The target is a SnoaL-like domain-containing protein from Saccharibacillus.

Target sequence: MEKHDHIPAAERKKNMTESRFETAEELAQRQLDCYNAHDLEGFLDVYAEDAKLYVLPGGTLIAEGREQMRERYRTRFELDKVQAKLVNRMVLGSRVIDHEHVTRAGSDAVTQAAAIYDTHSGRITAAWFVSE

Starting minibinder sequence: NWNLSKSQRRDRILRQLDRIMKKVEKMKGYVDVDVINEAFELLEENGFDVDKYLEAAEKLLGVKVKYDEDGNVILIRKDMLKVLRIAQSKFPPR

Predicted structure:
């Protein structure tokens, strides 16, 4: 009978880091999945409490913080029934750029758009949106 | 004006809404009627049905819409911002 199996210190550190921060790509995908499911609180959970959302090229701030985001996305999910189809994704370290096709109920129009996400400490801290 | 591209027109409208929202943010309590009317004129000029947006704000966001003796809309600061955000949400892709 062996006395017992020791878990090496390096292996224990690896196990502890399994609760690591989500990567920028994981965060971008999780908020996209919530967006398409119209899961408002799941969507907001991906963003920092003080996240800022902008529209390019003008740079207009369209939401600051979860309260403003909740109000914005409640209407988009419930009234517009939005969907965003991911066409291509670029991962630039802690930043993601998503090329998307966005649709909404009551329209045959498809809007080609890009979403740029900055991340820090397992949250999206800022986003920039541009469309055709 | 009619010479603007679709994207340029959208950016102009967003900037105009942002300027109005900044005015509203500086107010305390009730929003000045002139500022409310400025916003509603902007929205109607751009094809928005203001009554439908007020109804949506009441239903989805708990906005309290009142009217004075002359029929002007009365909104407190936070409720006016909610109305403007519904309108703003129609322009950005996300």
């Amino acid at each position: 009978m062996e006395k017992h199996d020791h878990i090496p210190a390096a292996e224990r550190k690896k196990n502890m880091t399994e609760s690591r921060f989500e990567t920028a790509e994981e965060l971008a995908q999780r908020q996209l999945d919530c967006y398409n499911a119209h899961d408002l609180e799941g969507f907001l959970d991906v963003y920092a409490e003080d996240a800022k959302l902008y529209v390019l090229p003008g740079g207009t701030l369209i939401a600051e913080g979860r309260e403003q985001m909740r109000e914005r996305y409640r209407t988009r999910f419930e009234l517009d029934k939005v969907q965003a189809k991911l066409v291509n994704r670029m991962v630039l370290g802690s930043r993601v750029i998503d090329h998307e096709h966005v649709t909404r109920a009551g329209s045959d129009a498809v809007t080609q758009a890009a979403a740029i996400y900055d991340t820090h400490s397992g949250r999206i801290t800022a986003a920039w949106f541009v469309s055709e | 004006n009619w010479n603007l591209s679709k994207s340029q027109r959208r950016d102009r409208i967003l900037r105009q809404l942002d300027r109005i929202m900044k005015k509203v943010e500086k107010m305390k309590g009730y929003v000045d009627v002139d500022v409310i009317n400025e916003a509603f004129e902007l929205l109607e000029e751009n094809g928005f049905d203001v009554d439908k947006y007020l109804e949506a704000a009441e239903k989805l966001l708990g906005v309290k819409v009142k009217y004075d003796e002359d029929g002007n809309v009365i909104l407190i600061r936070k409720d006016m911002l909610k109305v403007l955000r519904i309108a703003q949400s129609k322009f950005p892709p996300r």

All structures and binding outcomes here are computed predictions, not measurements.

## Round 1: Arg85

The mutation p.Arg85Ile replaces an arginine in binder helix 4 that lies against target Gln68 and forms a salt bridge with target Glu71. Predicted affinity is far lower than for the starting design, which remains the current lead. No reliable complex emerges, so the reason is an inference: this polar patch probably suits a long, charged side chain.

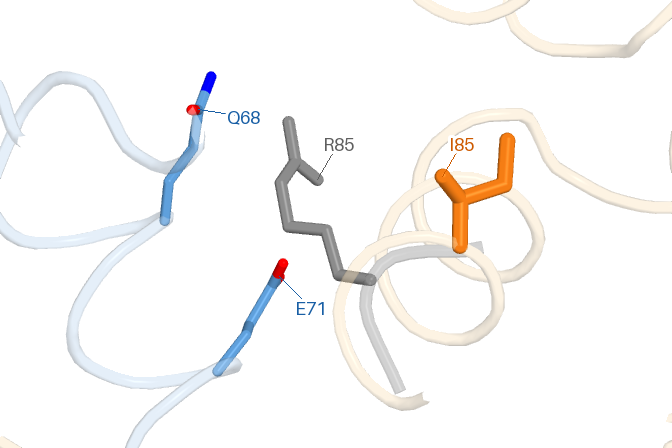
Binder p.Arg85Ile overlaid on the earlier pose, with the old side chain gray, the new one orange, and target Gln68 and Glu71 blue. These views use one predicted model apiece and draw its polar contacts as dashes; some don't hold up in repeat predictions, and the text doesn't count them.

## Round 2: Leu61

In binder helix 3, p.Leu61Phe enlarges a leucine resting on target Glu71. Predicted binding is essentially unchanged, and the mutation is not kept. The ring still touches that glutamate, apparently adding little, while binder Lys82 loses contact with it.

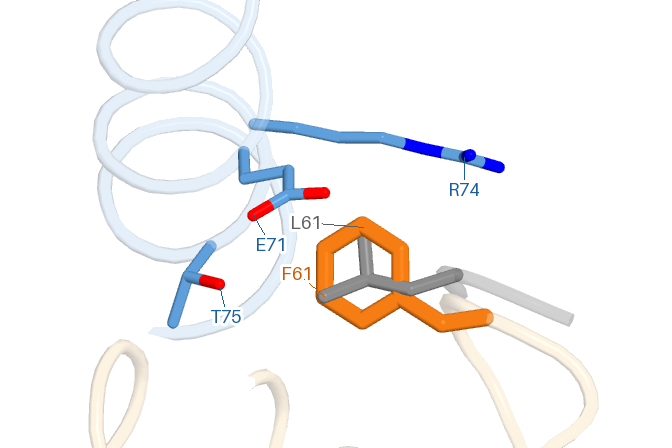
Binder p.Leu61Phe beside target Glu71, Arg74 and Thr75.

## Round 3: Ser89

Binder Ser89, in helix 4, touches target Arg72 and hydrogen-bonds through its backbone to target Arg76. The mutation p.Ser89Glu is predicted to impair binding severely. The binder cannot be placed with confidence; glutamate may be too large here, however inviting the nearby positive charges look.

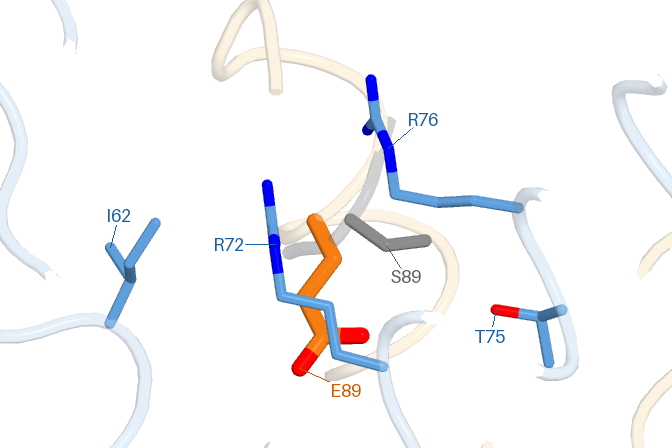
Binder p.Ser89Glu with target Ile62, Arg72, Thr75 and Arg76.

## Round 4: Pro93

In the binder's tail, p.Pro93Glu replaces a proline that sits on target Ala113, Phe129 and Ser131, its backbone hydrogen-bonded to target Arg76. The variant is a poorer predicted binder. Glutamate gains a salt bridge to target Arg104 but leaves Ala113 and Phe129, suggesting that the nonpolar packing is worth more than the charge pair.

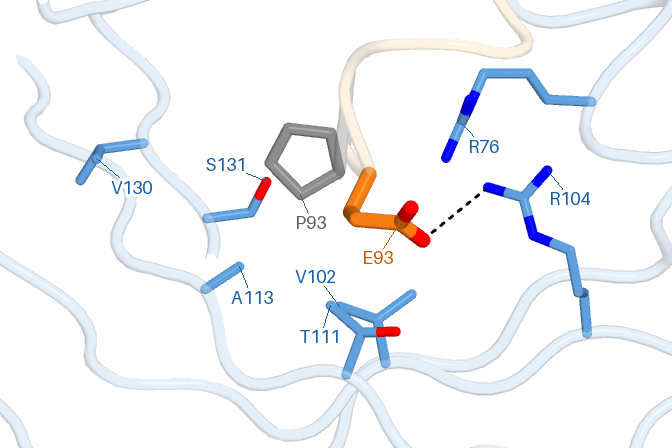
Binder p.Pro93Glu among target Arg76, Arg104, Thr111, Ala113 and Ser131.

## Round 5: Ser89

With p.Ser89Gln, a neutral amide replaces the binder serine beside target Arg72 and Arg76. This is predicted to diminish binding, and the docking is again uncertain. Since glutamine also costs something, though less than glutamate, size is probably part of the problem.

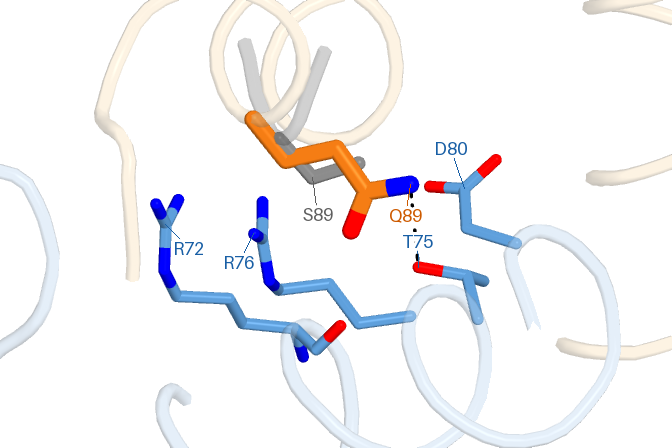
Binder p.Ser89Gln near target Arg72, Thr75, Arg76 and Asp80.

## Round 6: Helices 1, 3 and 4

Next comes p.Arg15Pro/p.Leu60Lys/p.Ile86Val/p.Lys90Arg. Binder Arg15 grazes target Thr60, Leu60 covers target Thr75, Glu78 and Leu79, Ile86 meets target Thr75, and Lys90 pairs with target Asp80. Predicted affinity is much lower, with no dependable bound arrangement. Proline could disrupt helix 1 and lysine could spoil the leucine's packing, but neither is tested alone.

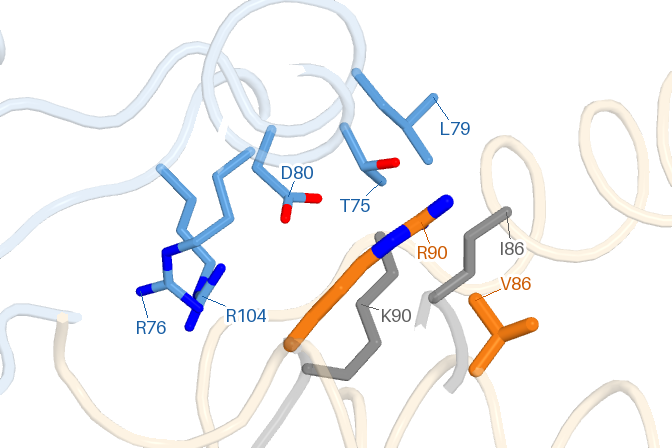
Binder p.Lys90Arg/p.Ile86Val with target Thr75, Leu79, Asp80 and Arg104.

## Round 7: Pro92

The mutation p.Pro92Trp alters a binder tail residue that contacts target Val55, Ile62 and Arg72, with a backbone hydrogen bond to target Arg76. Predicted affinity hardly moves, so proline stays. Tryptophan keeps Val55 and the backbone bond and reaches target Ser131; gains and losses elsewhere seem to cancel.

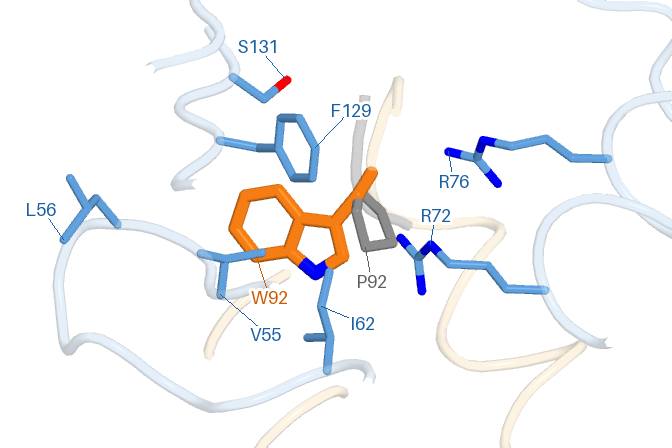
Binder p.Pro92Trp amid target Val55, Ile62, Arg72, Arg76 and Ser131.

## Round 8: Lys82

In binder helix 4, p.Lys82Gln neutralizes a lysine lying against target Glu71. The result is a poorer predicted binder. Glutamine makes no lasting contact, and binder Leu60 and Leu61 each lose some packing. The positive charge may help seat both helices near that glutamate.

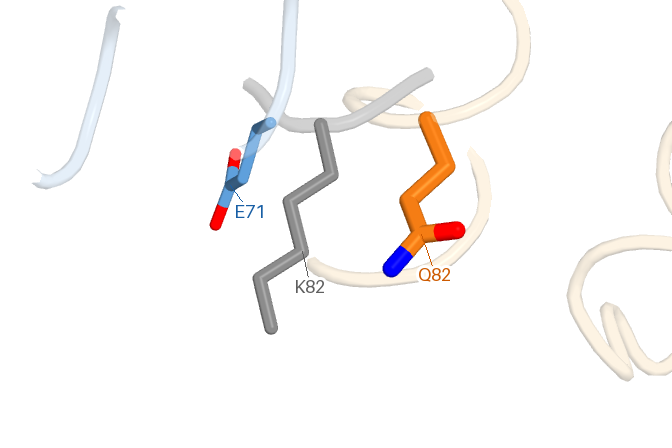
Binder p.Lys82Gln and target Glu71.

## Round 9: Two helices and the tail

This round combines p.Leu14Ile/p.Ile86Ala/p.Pro93Phe/p.Arg94Tyr. Binder Leu14 touches target Val55, Ile86 target Thr75, and Pro93 the target's Ala113 and Phe129 patch. Binder Arg94 hydrogen-bonds to target Gln31 and Tyr117 and pairs with target Glu100. Together, the mutations are predicted to impair binding.

Tyr94 keeps those two hydrogen bonds but not the salt bridge, Phe93 shifts to target Val102 and Thr111, Ala86 scarcely reaches Thr75, and Ile14 adds target Thr60. The lost charge pair and packing are plausible causes, but cannot be separated.

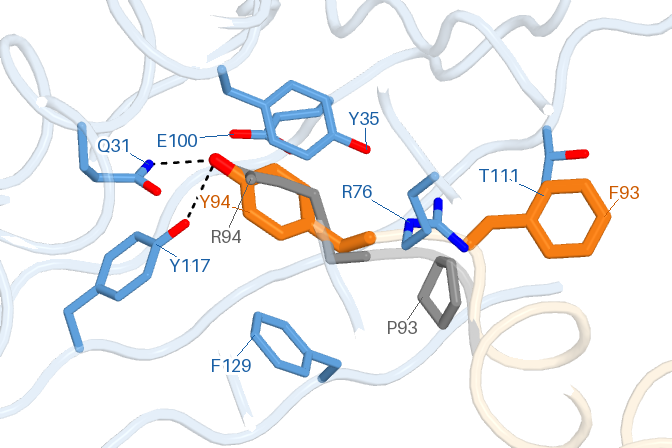
Binder p.Arg94Tyr/p.Pro93Phe with target Gln31, Tyr35, Glu100, Thr111 and Tyr117.

## Round 10: Leu14

In binder helix 1, p.Leu14Lys puts a charge where leucine meets target Val55. Predicted affinity is lower. Lysine finds no stable partner, and binder Asp11 leaves target Pro57. The valine's nonpolar surface probably offers a charged group little.

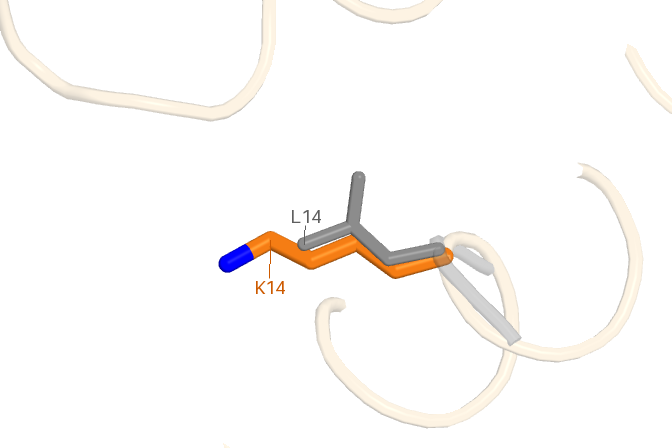
Binder p.Leu14Lys, with the old binder overlaid on the new pose and no target residue close enough to draw.

## Round 11: Leu14

The mutation p.Leu14Ile, now alone, changes the branching of the binder side chain on target Val55. It is predicted to improve binding, and the variant becomes the current lead. Isoleucine spans target Val55 and Thr60, and this broader fit on the strands may outweigh the packing lost elsewhere. Its companions in round 9 evidently masked the benefit.

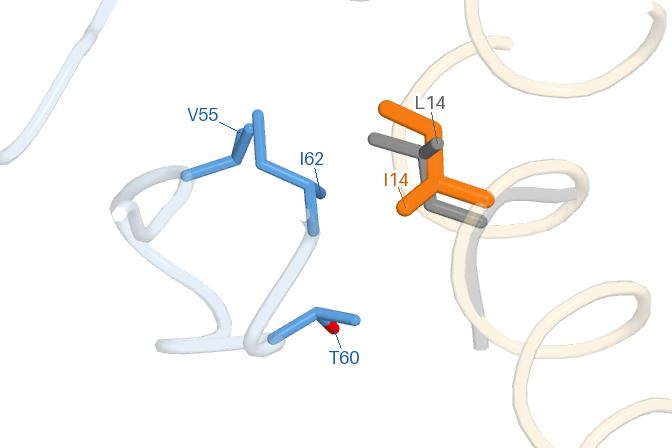
Binder p.Leu14Ile beside target Val55, Thr60 and Ile62.

## Round 12: Ile14

With p.Ile14Arg, arginine replaces the binder isoleucine on target Val55 and Thr60. This is a far poorer predicted binder, with no trustworthy placement. Taken with the lysine result, it suggests that the site disfavors long, positively charged side chains.

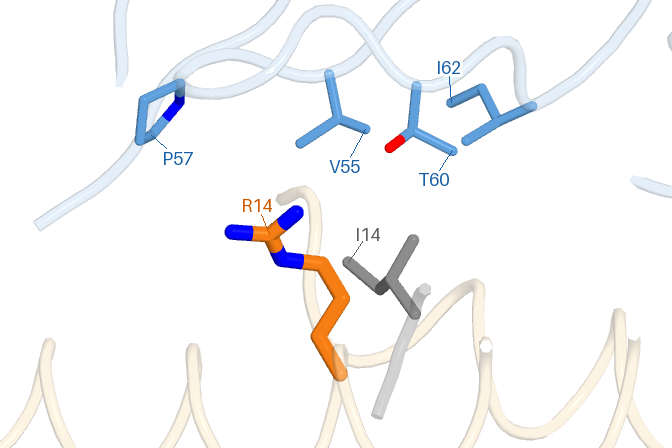
Binder p.Ile14Arg with target Val55, Pro57, Thr60 and Ile62.

## Round 13: Ile86

In binder helix 4, p.Ile86Met puts a longer, unbranched side chain where isoleucine touches target Thr75. Predicted affinity is higher, and the mutation joins p.Leu14Ile in the current lead. Methionine keeps that contact. Binder Lys82 gains a salt bridge to target Glu71 as binder Arg85 loses its own, and the backbone of binder Lys90 hydrogen-bonds to target Arg104. Methionine's flexibility may let the helix settle differently.

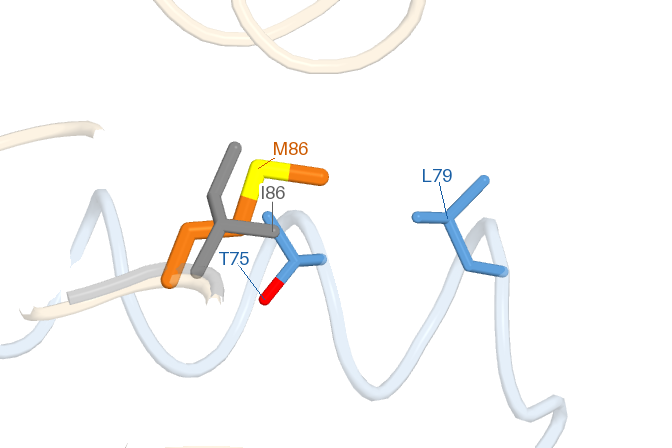
Binder p.Ile86Met next to target Thr75 and Leu79.

## Round 14: Arg85

The mutation p.Arg85Gln shortens and neutralizes the binder arginine, which now rests only on target Gln68. It is predicted to diminish binding sharply. Glutamine merely brushes target Arg72, and binder Leu61 and Lys82 both lose target Glu71. Even without its salt bridge, arginine seems to support this cluster, consistent with round 1.

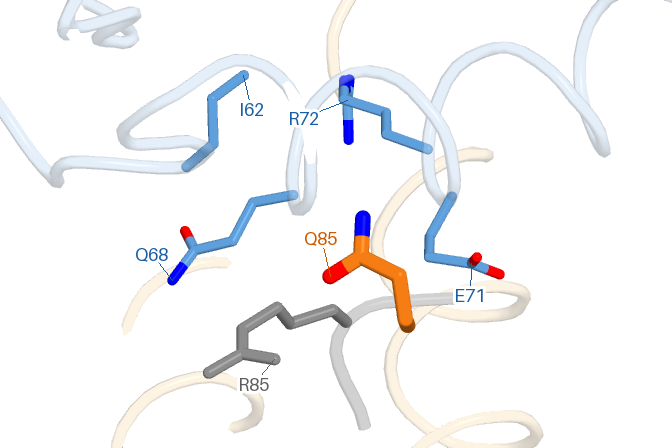
Binder p.Arg85Gln near target Ile62, Gln68, Glu71 and Arg72.

## Round 15: Three helices and the tail

The set p.Arg10Ile/p.Leu61Met/p.Ser89Asp/p.Pro92Asp spans the interface. Binder Arg10 hydrogen-bonds to target Ser131 and Glu132, Leu61 touches target Glu71 and Thr75, Ser89 target Arg72, and Pro92 target Val55 and Ile62. Predicted affinity is far lower.

Both aspartates form salt bridges with target Arg72, yet Ile10 and Met61 make only glancing contact and binder Lys82 loses target Glu71. The new charge pairs apparently cannot compensate, though no single mutation can be blamed.

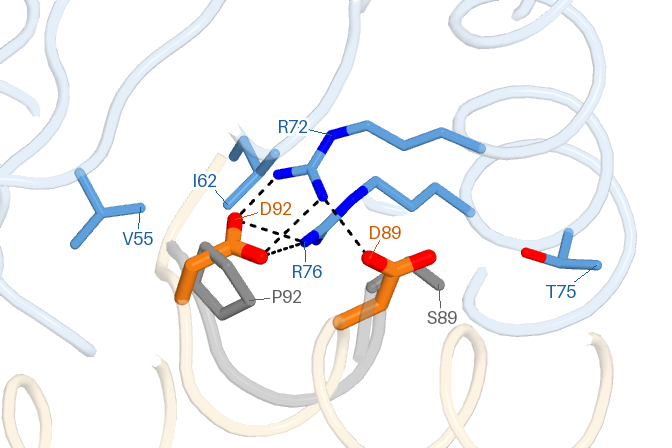
Binder p.Pro92Asp/p.Ser89Asp among target Val55, Ile62, Arg72 and Arg76.

## Round 16: Helices 1 and 4

In p.Ser7Phe/p.Lys82Leu/p.Gln88Ala/p.Lys90Glu, two binder sites are peripheral: Ser7 skims target Ser131 and Glu132, and Gln88 target Thr60 and Ile62. The lysines form salt bridges with target Glu71 and Asp80. The combination is predicted to impair binding greatly, and no convincing complex results. Removing both positive charges opposite acidic residues is a likely, unproven, cause.

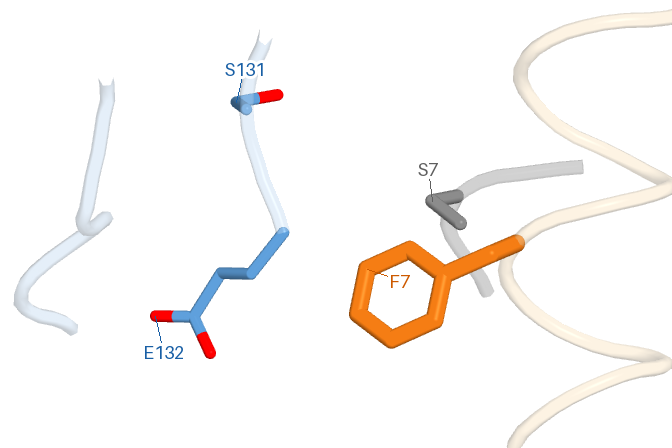
Binder p.Ser7Phe overlaid on the earlier pose, by target Ser131 and Glu132.

## Round 17: Asp11 and the scaffold

Of the binder residues changed by p.Asp11Glu/p.Tyr53Leu/p.Lys66Glu/p.Ile76Thr, Asp11 in helix 1 lightly touches target Leu56 and Pro57, while the others have no persistent target contact. The set is predicted to boost binding and enters the current lead.

Glu11 lies against target Pro57 and hydrogen-bonds to the backbone of target Gly58, and binder Lys90 no longer brings its charge close to target Arg104. Glutamate's extra reach may explain the gain, but the other three mutations, still off the interface, could contribute through the fold.

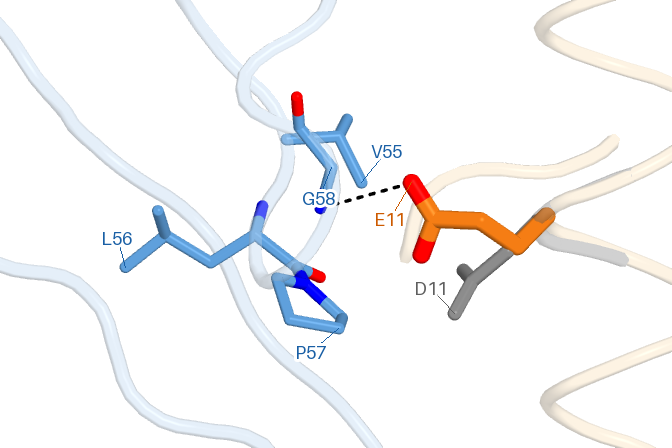
Binder p.Asp11Glu alongside target Val55, Leu56, Pro57 and Gly58.

## What the predictions favor

The best design carries p.Asp11Glu/p.Leu14Ile/p.Tyr53Leu/p.Lys66Glu/p.Ile76Thr/p.Ile86Met. It is a far better predicted binder than the start, with a confidently modelled interface.

Final sequence: NWNLSKSQRRERIIRQLDRIMKKVEKMKGYVDVDVINEAFELLEENGFDVDKLLEAAEKLLGVKVEYDEDGNVILTRKDMLKVLRMAQSKFPPR

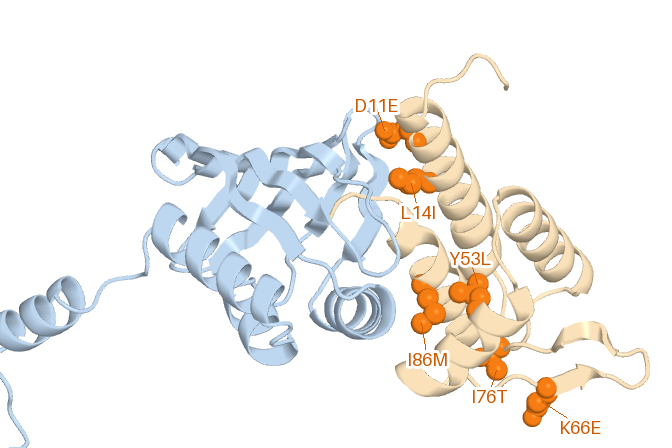
The final complex, with the target pale blue, the binder pale orange and side chains that differ from the start as orange spheres.

Along the target's helical face, the predictions favor positive charges at binder Lys82 and Arg85, by target Glu71 and Gln68, and probably at Lys90, opposite target Asp80. They also favor a flexible Met86 on target Thr75 and a small Ser89 against target Arg72, with binder Leu60 and Leu61 packing alongside.

In binder helix 1, they prefer a nonpolar Ile14, which ends up on target Thr60. Binder Arg10 and Glu11 supply hydrogen bonds, though neither position is tested alone. In the tail, Pro93 suits the target's Ala113 and Phe129 patch, and Arg94, changed only in combination, ties into target Gln31, Glu100 and Tyr117. Binder positions 61 and 92 tolerate aromatic rings without benefit.

The predictions argue against positive charge at binder position 14, longer side chains at 89, neutralizing 82 or 85, and trading established packing for new salt bridges.